# Reading an antibody interface with a YdeI/OmpD-associated protein

The target is a bacterial protein of the YdeI/OmpD-associated family.

Target sequence: KSGAKVELKKTEEYEMPVELQEQLDQNSNLKEAFYNLTPGRQRQYIYYISQAKRPATRVSRIEKYIDHILDGKGLNDE

Starting antibody Fv, numbered sequentially along each chain: VH: EVKLVESGGDLVKPGGSLKLSCAASGFTFSKYGMSWVRQTPDKRLEWVATIIGDGSLTYYPDSVKGRFTISRDNAKNTLYLQIDSLKSEDTAIYFCARLNVFKGMDYWGQGTSVTVSS VL: DIVMTQSPATLSVTPGDRVSLSCRASQTVDIDLHWYQQKSHESPRLLIKFASELESGIPSRFSGSGSGSDFTLSINSVEPEDVGVYYCQNYYTILTTFGGGTKLEIK

The predicted pose of the binder on its target:
Amino acid sequence: KSGAKVELKKTEEYEMPVELQEQLDQNSNLKEAFYNLTPGRQRQYIYYISQAKRPATRVSRIEKYIDHILDGKGLNDE
Amino acid sequence: EVKLVESGGDLVKPGGSLKLSCAASGFTFSKYGMSWVRQTPDKRLEWVATIIGDGSLTYYPDSVKGRFTISRDNAKNTLYLQIDSLKSEDTAIYFCARLNVFKGMDYWGQGTSVTVSS
Amino acid sequence: DIVMTQSPATLSVTPGDRVSLSCRASQTVDIDLHWYQQKSHESPRLLIKFASELESGIPSRFSGSGSGSDFTLSINSVEPEDVGVYYCQNYYTILTTFGGGTKLEIK
């Protein structure tokens, strides 16, 4: 899987991606797992997903990491 | 403009119960997590509860778990804190705070005072 | 729990001074460290998020630095309105904790 490096911007300029919120609203196990991640891990996912300009790419990024999130892992964890 | 107003603080006896409220306005309440933070007489700040935007997940430190219950009514734009089995160490000013998406507490209310005394 | 230790407890300064306030964490908190200012008779106000990012509306004389377990809040030219107590907060874990505060006074 990709170990993409993301240049951080000011955090106040990012909101919860709509696509991520929709996945969390529709999957209670994923929601619980995501919010139980440390705030830093939540931030990593939000930045990574938000960097994609196209909705389809944002969905693809979420799908790529669903199992990671369910396992309590951050973006860069093995 | 974002505004948070706490109420319900009182003088209560040990073992009693109290319910605090925080009225929110100026933002879409259900999109934000909320926390309660208390300030004890020695000016120390202590986080005591967090609830996510839709109310489905709550978090507490061990020091208050089992006695404190955070809840929200998104239709009324109101956050609550139920405090049971009050102890003298619960004496504090209780603030509600809004969490931004990255967990900074970017707006705070003015606080409501709770005094637990025999 | 992560213990946040702030020093000094009180800092007495003259307007125009450059000052630094220290915050140390008992274990790494990466950059999940926020700074708050509380003026007399007011609630806390977010100053700096993620160790170094200035919150909107905060004067540029405030800055933050550090990562891991050692953090600094700096004011490059203190003004009388800066009197108050400054708190650091880690939000590295769900169990967020605050430092004990540094009181800034004008001589």
């Amino acid at each position: 899987k990709s170990g993409a490096k993301v240049e951080l911007k000011k955090t106040e300029e990012y909101e919860m991606p709509v696509e991520l919120q929709e996945q969390l609203d529709q999957n209670s196990n994923l929601k619980e797992a995501f919010y139980n991640l440390t705030p830093g891990r939540q931030r990593q996912y939000i930045y990574y997903i938000s960097q994609a300009k196209r909705p389809a790419t944002r969905v693809s990024r979420i799908e790529k990491y669903i199992d990671h999130i369910l396992d309590g892992k951050g973006l860069n964890d093995e | 403009e974002v505004k948070l107003v706490e109420s319900g603080g009182d003088l209560v006896k040990p073992g009693g119960s109290l319910k605090l409220s925080c009225a929110a306005s100026g933002f879409t309440f259900s999109k934000y997590g909320m926390s309660w933070v208390r300030q004890t007489p020695d000016k120390r700040l202590e986080w005591v509860a967090t609830i996510i935007g839709d109310g489905s997940l709550t978090y507490y430190p061990d020091s208050v778990k089992g006695r404190f219950t955070i809840s929200r009514d998104n239709a009324k734009n109101t956050l609550y804190l139920q405090i049971d089995s009050l102890k003298s160490e619960d004496t504090a000013i209780y603030f509600c705070a809004r969490l931004n998406v990255f967990k900074g507490m970017d707006y705070w209310g003015q606080g409501t005072s709770v005094t637990v005394s025999s | 729990d992560i213990v946040m230790t702030q020093s000094p407890a009180t800092l007495s300064v003259t307007p125009g001074d450059r000052v630094s306030l220290s915050c140390r964490a008992s274990q790494t908190v990466d950059i999940d460290l926020h700074w708050y200012q509380q003026k007399s008779h007011e609630s806390p106000r977010l100053l700096i998020k993620f160790a170094s990012e200035l919150e909107s509306g905060i004067p540029s004389r405030f800055s933050g630095s550090g990562s891991g377990s050692d953090f600094t809040l700096s004011i490059n030219s203190v003004e009388p309105e800066d009197v108050g107590v400054y708190y650091c907060q880690n939000y590295y874990t769900i169990l967020t904790t605050f430092g004990g505060g540094t009181k800034l006074e004008i001589k």

Every structure and binding outcome here is a computed prediction, with no experimental measurement behind it.

## The light-chain loops near target P39 and R43

Should changing light-chain Y to I at position 92 make the antibody bind worse than the starting design?

Result: Yes, it is predicted to bind worse. In this CDR-L3 position, tyrosine and isoleucine both only graze target T38 and P39, so the contacts do not explain the loss. The start remains our working design.

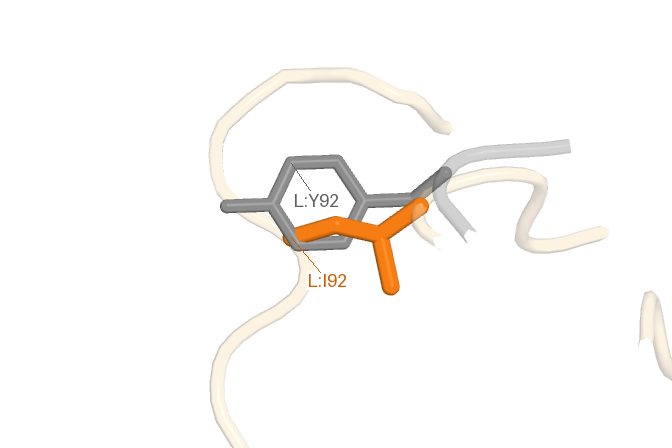
Light-chain Y to I at position 92, with the old side chain gray and the new one orange; target residues, blue in close-ups, are too distant to appear here. Here and below, any dashes link polar atoms that lie close in one sampled model; a bond that most other predictions lack is treated as absent in the text.

Judge a candidate with light-chain D to P at position 32: does binding drop?

Result: Yes, predicted binding drops sharply. The CDR-L1 aspartate forms a salt bridge with target R43, whereas the proline candidate cannot be placed reliably on the target. Proline removes the negative charge and constrains the backbone, and either could be responsible.

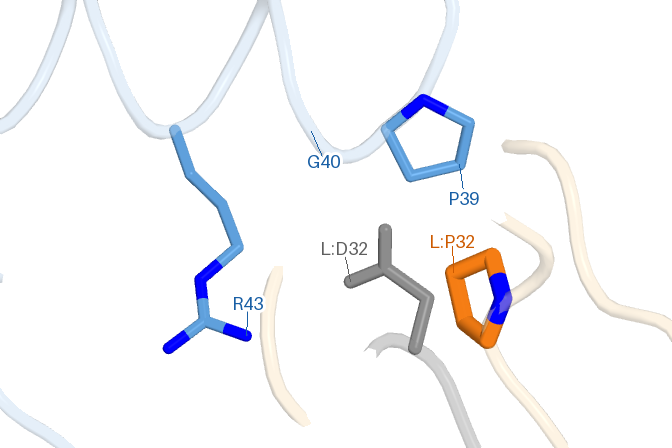
Light-chain D to P at position 32, beside target P39, G40 and R43.

Tighter or looser binding after light-chain D to E at position 32?

Result: Much tighter, by prediction, and this becomes the working design. Glutamate keeps the salt bridge with target R43 while adding a methylene group of reach. Elsewhere, heavy-chain V101 now rests against target R43 and hydrogen-bonds to it through its own backbone, and heavy-chain K31 gains a salt bridge with target E15. The longer acid may hold the arginine where both antibody chains can engage it.

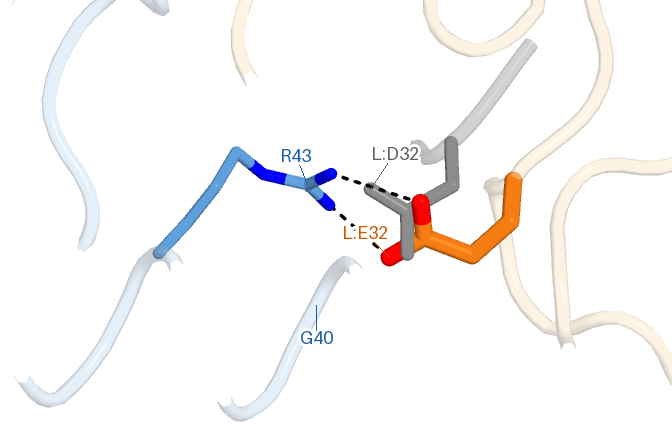
Light-chain D to E at position 32, with target G40 and R43.

## The heavy-chain loops and the pocket around target R43

Would you expect heavy-chain I to Y at position 52, together with heavy-chain F to G at position 102, to bind worse than the working design?

Result: Yes, far worse in the prediction. Before the changes, heavy-chain I52 in CDR-H2 lies against target Y35, and heavy-chain F102 in CDR-H3 nestles among target Y14, R43 and I46. Afterward, no trustworthy arrangement emerges. Glycine removes a large packing surface and tyrosine may crowd its site, but we cannot separate their effects.

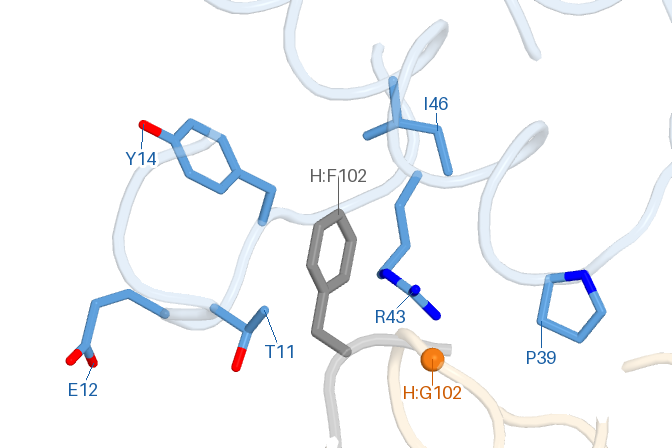
Heavy-chain F to G at position 102, overlaid on the earlier pose near target Y14, R43 and I46.

Consider heavy-chain S to R at position 56 with heavy-chain K to Y at position 103: does binding fall?

Result: Yes, computed binding falls steeply. In the working design, heavy-chain S56 hydrogen-bonds to target K31, while heavy-chain K103 just brushes target E13. The candidate's position on the target is uncertain. An arginine beside the target's lysine could be repelled, though the new tyrosine may also contribute.

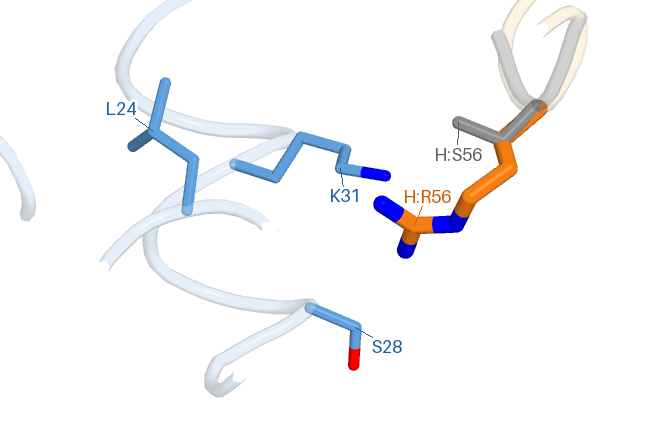
Heavy-chain S to R at position 56, overlaid on the earlier pose beside target L24, S28 and K31.

Does heavy-chain F to L at position 102 tighten or loosen binding?

Result: It is predicted to loosen it greatly. Leucine still reaches target Y14, R43 and I46, but other contacts suffer. Heavy-chain V101 loses its packing against target P39 and its backbone hydrogen bond to target R43, and the salt bridge from heavy-chain K31 to target E15 disappears. The flat phenyl ring may seat the loop in a way that a smaller, branched side chain cannot.

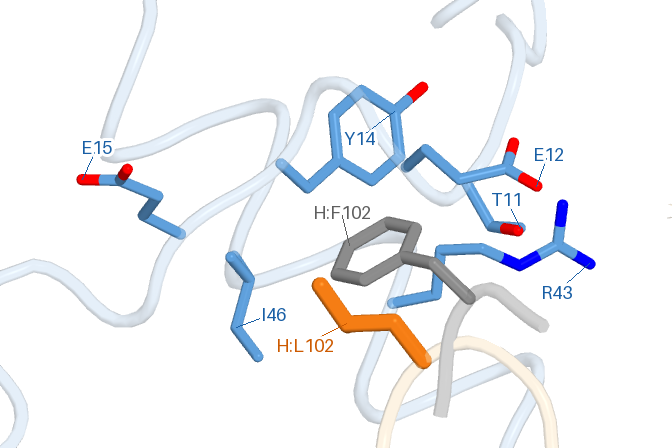
Heavy-chain F to L at position 102, among target Y14, E15, R43 and I46.

Should heavy-chain F to Y at position 102 bind worse than the working design?

Result: Yes, it is expected to bind worse. Tyrosine keeps contact with target R43 but trades target Y14 and I46 for T11, E12 and E13. Heavy-chain N100 gains a hydrogen bond to target E13, while heavy-chain K31 loses its bridge to target E15. The added hydroxyl plausibly steers the ring away from the hydrophobic patch toward more polar neighbors.

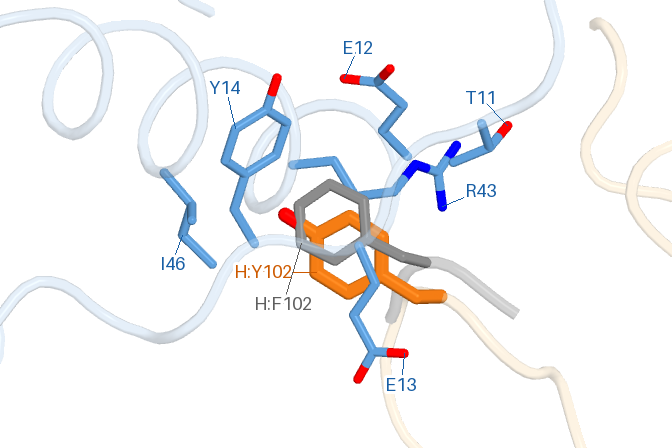
Heavy-chain F to Y at position 102, with target T11 through Y14, R43 and I46.

Now judge light-chain F to S at position 50: does binding drop?

Result: Yes, modelled binding drops. The CDR-L2 phenylalanine lies against target T11 and R43, whereas serine makes no lasting target contact. Heavy-chain L57 also loses touch with target K31. Serine is probably too small to replace the surface that the ring offers the arginine.

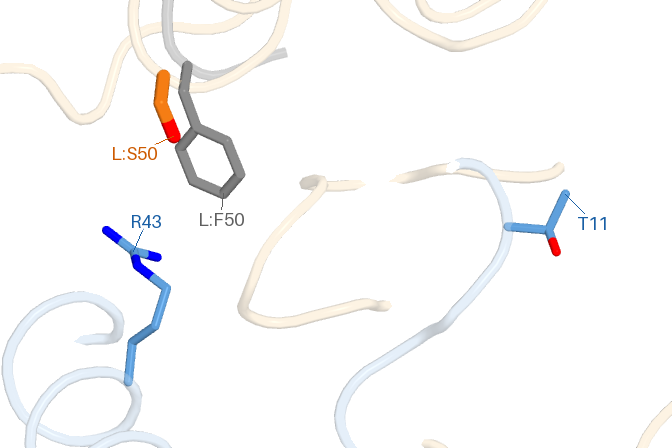
Light-chain F to S at position 50, near target T11 and R43.

## The target's Y35 helix and the interface charges

Tighter or looser after heavy-chain L to R at position 57?

Result: Far looser, according to the prediction. The CDR-H2 leucine covers target K31, E32 and Y35 on a helix, and with arginine there is no dependable model of the complex. Although target E32 offers an opposite charge, target K31 is next door. This patch may be better read as a packing surface, built from a ring and the carbon stems of charged residues.

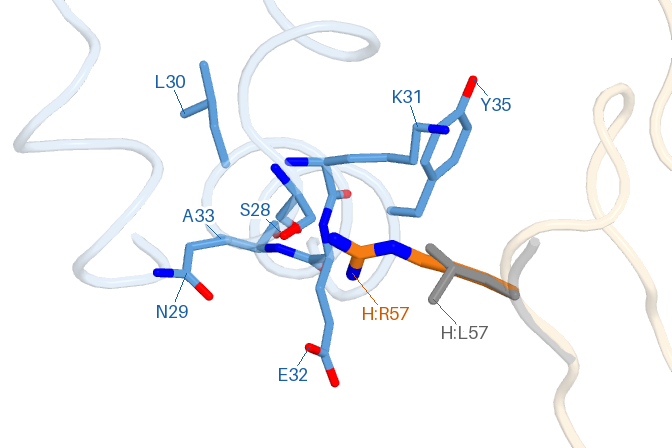
Heavy-chain L to R at position 57, overlaid on the earlier pose by target K31, E32 and Y35.

Should a candidate combining heavy-chain K to R at position 103 and light-chain E to R at position 32 bind worse?

Result: Yes, it is predicted to bind far worse. Heavy-chain K103 has only a glancing contact with target E13 beforehand, while light-chain E32 pairs with target R43. The candidate finds no convincing binding position. Turning that salt bridge into a meeting of positive charges is a likely cause, although neither change is tested alone.

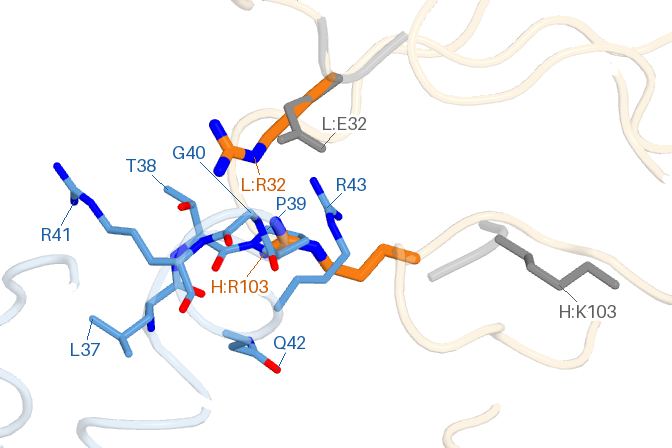
Light-chain E to R at position 32 and heavy-chain K to R at position 103, overlaid on the earlier pose along target L37 through R43.

Take heavy-chain L to I at position 57 with light-chain F to H at position 50: does binding decline?

Result: Yes, predicted binding declines. Isoleucine keeps target E32 and Y35 but misses target K31. Histidine stays against target R43 and adds a hydrogen bond to it, yet gives up target T11. Heavy-chain Y59 also moves its hydrogen bond from target N36 to the backbone of target Y35. Reduced packing at either changed site could outweigh the histidine's new bond.

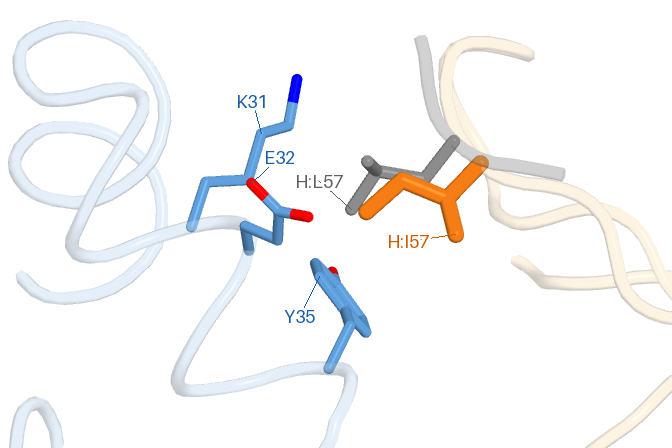
Heavy-chain L to I at position 57, facing target K31, E32 and Y35.

Is binding tighter or looser with light-chain K to D at position 49?

Result: Much looser, as computed. This framework lysine only skims target T11, and aspartate holds no steady contact, so the effect seems indirect. Heavy-chain V101 leaves target P39 and R43 for I46, losing its backbone hydrogen bond, while light-chain E32 and F50 pick up contacts with target G40. Reversing a charge near the target's acidic E12 and E13 may disturb how the antibody sits.

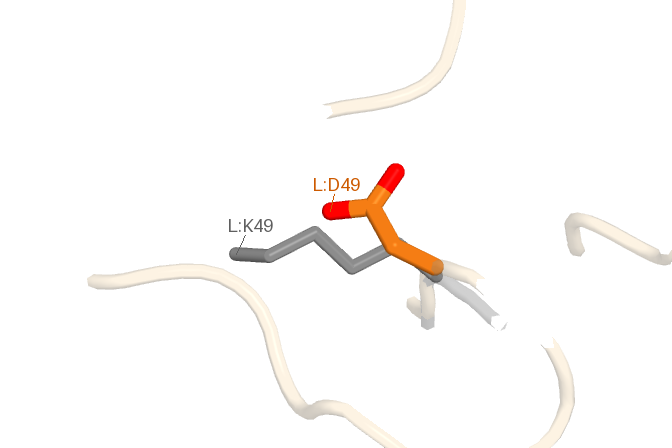
Light-chain K to D at position 49, with the old binder overlaid on the new pose and no target residue near enough to draw.

## The surface from target Y35 to P39

Would heavy-chain V to W at position 101 bind worse than the working design?

Result: Yes, it is expected to bind far worse. Valine fits against target P39 and R43, with its backbone hydrogen-bonded to the arginine. Tryptophan instead touches target M16, F34, Q42 and I46. Its bulk apparently displaces the original interactions, and the new hydrophobic contacts do not seem to compensate.

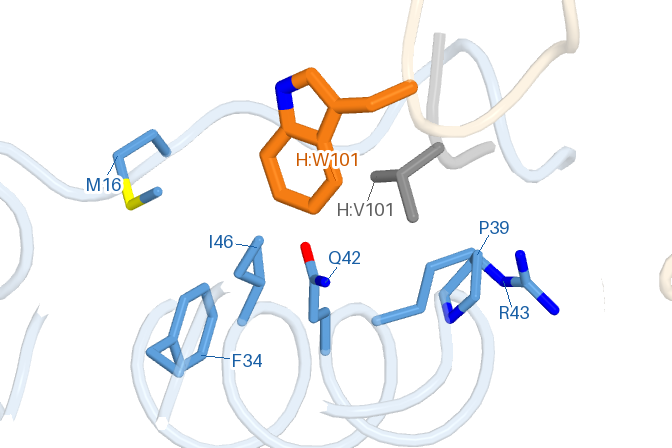
Heavy-chain V to W at position 101, amid target M16, F34, P39, Q42, R43 and I46.

Weigh heavy-chain Y to K at position 59: does binding drop?

Result: Yes, it drops in the prediction. Both side chains hydrogen-bond to target N36, so that contact does not explain the difference. The salt bridge between heavy-chain K31 and target E15 is lost, which suggests an effect elsewhere in the interface.

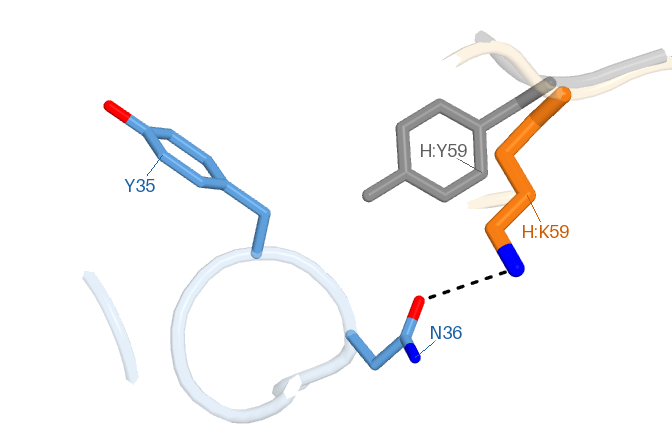
Heavy-chain Y to K at position 59, next to target Y35 and N36.

Tighter or looser after heavy-chain L to W at position 57 plus light-chain Y to F at position 92?

Result: Neither, really; predicted binding is about the same, and the working design stays. Tryptophan covers target K31, E32 and Y35 as leucine does, and light-chain position 92 remains at the fringe of target T38 and P39. The antibody shifts, however. Heavy-chain Y59 exchanges its bond to target N36 for packing on target Y35 and a bond to that residue's backbone, and heavy-chain K31 gains packing against target E15. Meanwhile, heavy-chain D54 loses its salt bridge with target K31, and heavy-chain V101 leaves target P39. Gains and losses may cancel.

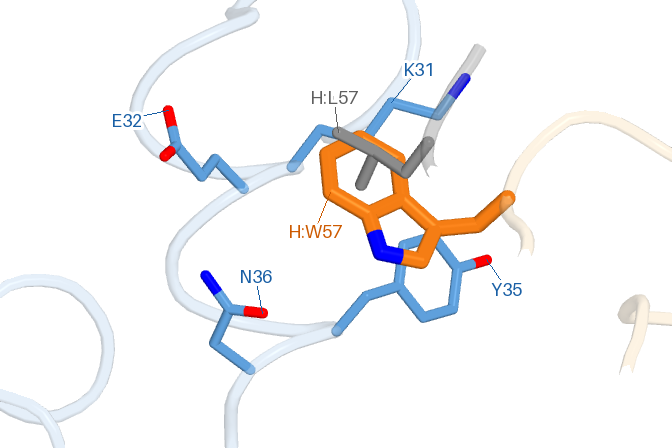
Heavy-chain L to W at position 57, alongside target K31, E32, Y35 and N36.

Should light-chain E to N at position 55, combined with light-chain Y to F at position 91, bind worse than the working design?

Result: No, it is predicted to bind better, and both changes enter the working design. Neither residue at light-chain position 55 makes a persistent target contact, and either ring at position 91 rests on target P39, so the contacts leave the gain unexplained. In the starting design, light-chain E55 lies near target E12, so asparagine might ease repulsion. Phenylalanine might also suit the nonpolar proline better. Neither change can be credited alone.

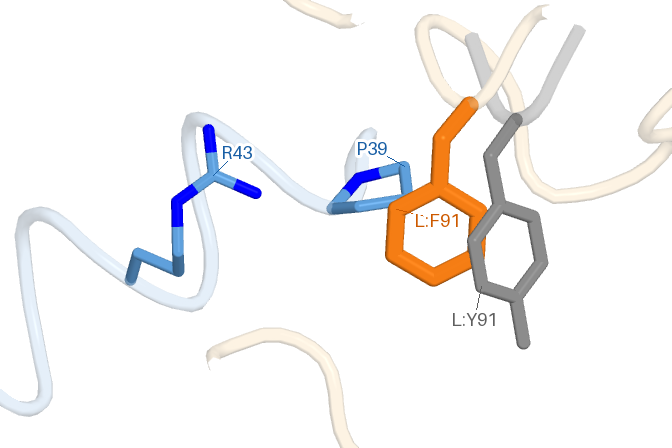
Light-chain Y to F at position 91, with target P39 and R43.

Judge light-chain Y to L at position 92: does binding drop?

Result: No, predicted binding holds steady, and the working design keeps its tyrosine. Both residues make only marginal contact with target T38 and P39. That does not explain why isoleucine fares worse here, though it is compared in an earlier working design.

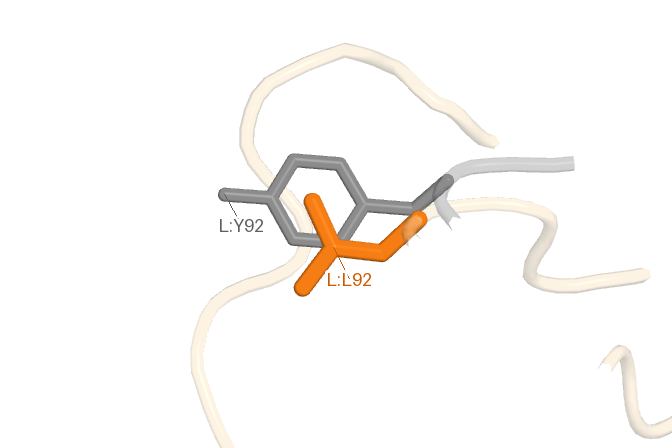
Light-chain Y to L at position 92, with no target residue close enough to show.

## What the target wants from a binder

The best design carries three light-chain changes: D to E at position 32, E to N at position 55 and Y to F at position 91. It is predicted to bind far better than the start, with a confidently modelled interface.

Final design: VH: EVKLVESGGDLVKPGGSLKLSCAASGFTFSKYGMSWVRQTPDKRLEWVATIIGDGSLTYYPDSVKGRFTISRDNAKNTLYLQIDSLKSEDTAIYFCARLNVFKGMDYWGQGTSVTVSS VL: DIVMTQSPATLSVTPGDRVSLSCRASQTVDIELHWYQQKSHESPRLLIKFASELNSGIPSRFSGSGSGSDFTLSINSVEPEDVGVYYCQNFYTILTTFGGGTKLEIK

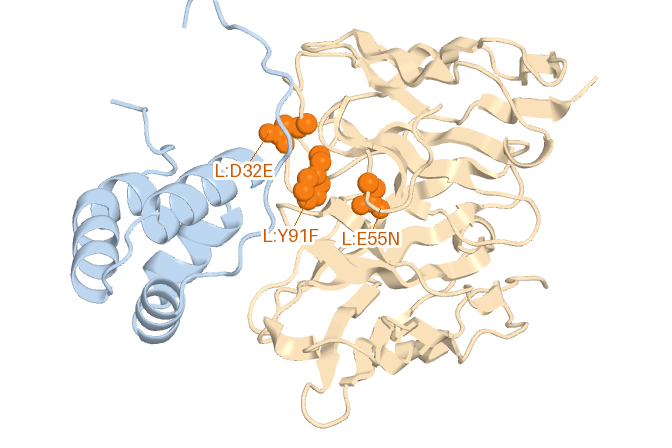
The whole final complex, with the target pale blue, the antibody pale orange and side chains that differ from the start as orange spheres.

The predictions favor a binder that surrounds target R43. Light-chain position 32 supplies the negative charge, with glutamate preferred to aspartate. Phenylalanines at light-chain 50 and heavy-chain 102 provide flat packing surfaces, the latter also reaching target Y14 and I46. A compact valine at heavy-chain 101 fits against target P39 and R43 while its backbone bonds to the arginine.

Along the target's Y35 helix, the favored design keeps hydrophobic side chains at heavy-chain 52 and 57. Around them, heavy-chain D54 and S56 engage target K31, and heavy-chain Y59 engages target N36. Light-chain F91 against target P39 and a neutral light-chain N55 are favored as a pair.

The predictions argue against losing the acid at light-chain 32, shrinking light-chain F50 to serine or making light-chain K49 acidic. In the heavy chain, they disfavor arginine at 57, lysine at 59, tryptophan at 101, and even substitutes as similar as leucine or tyrosine at 102.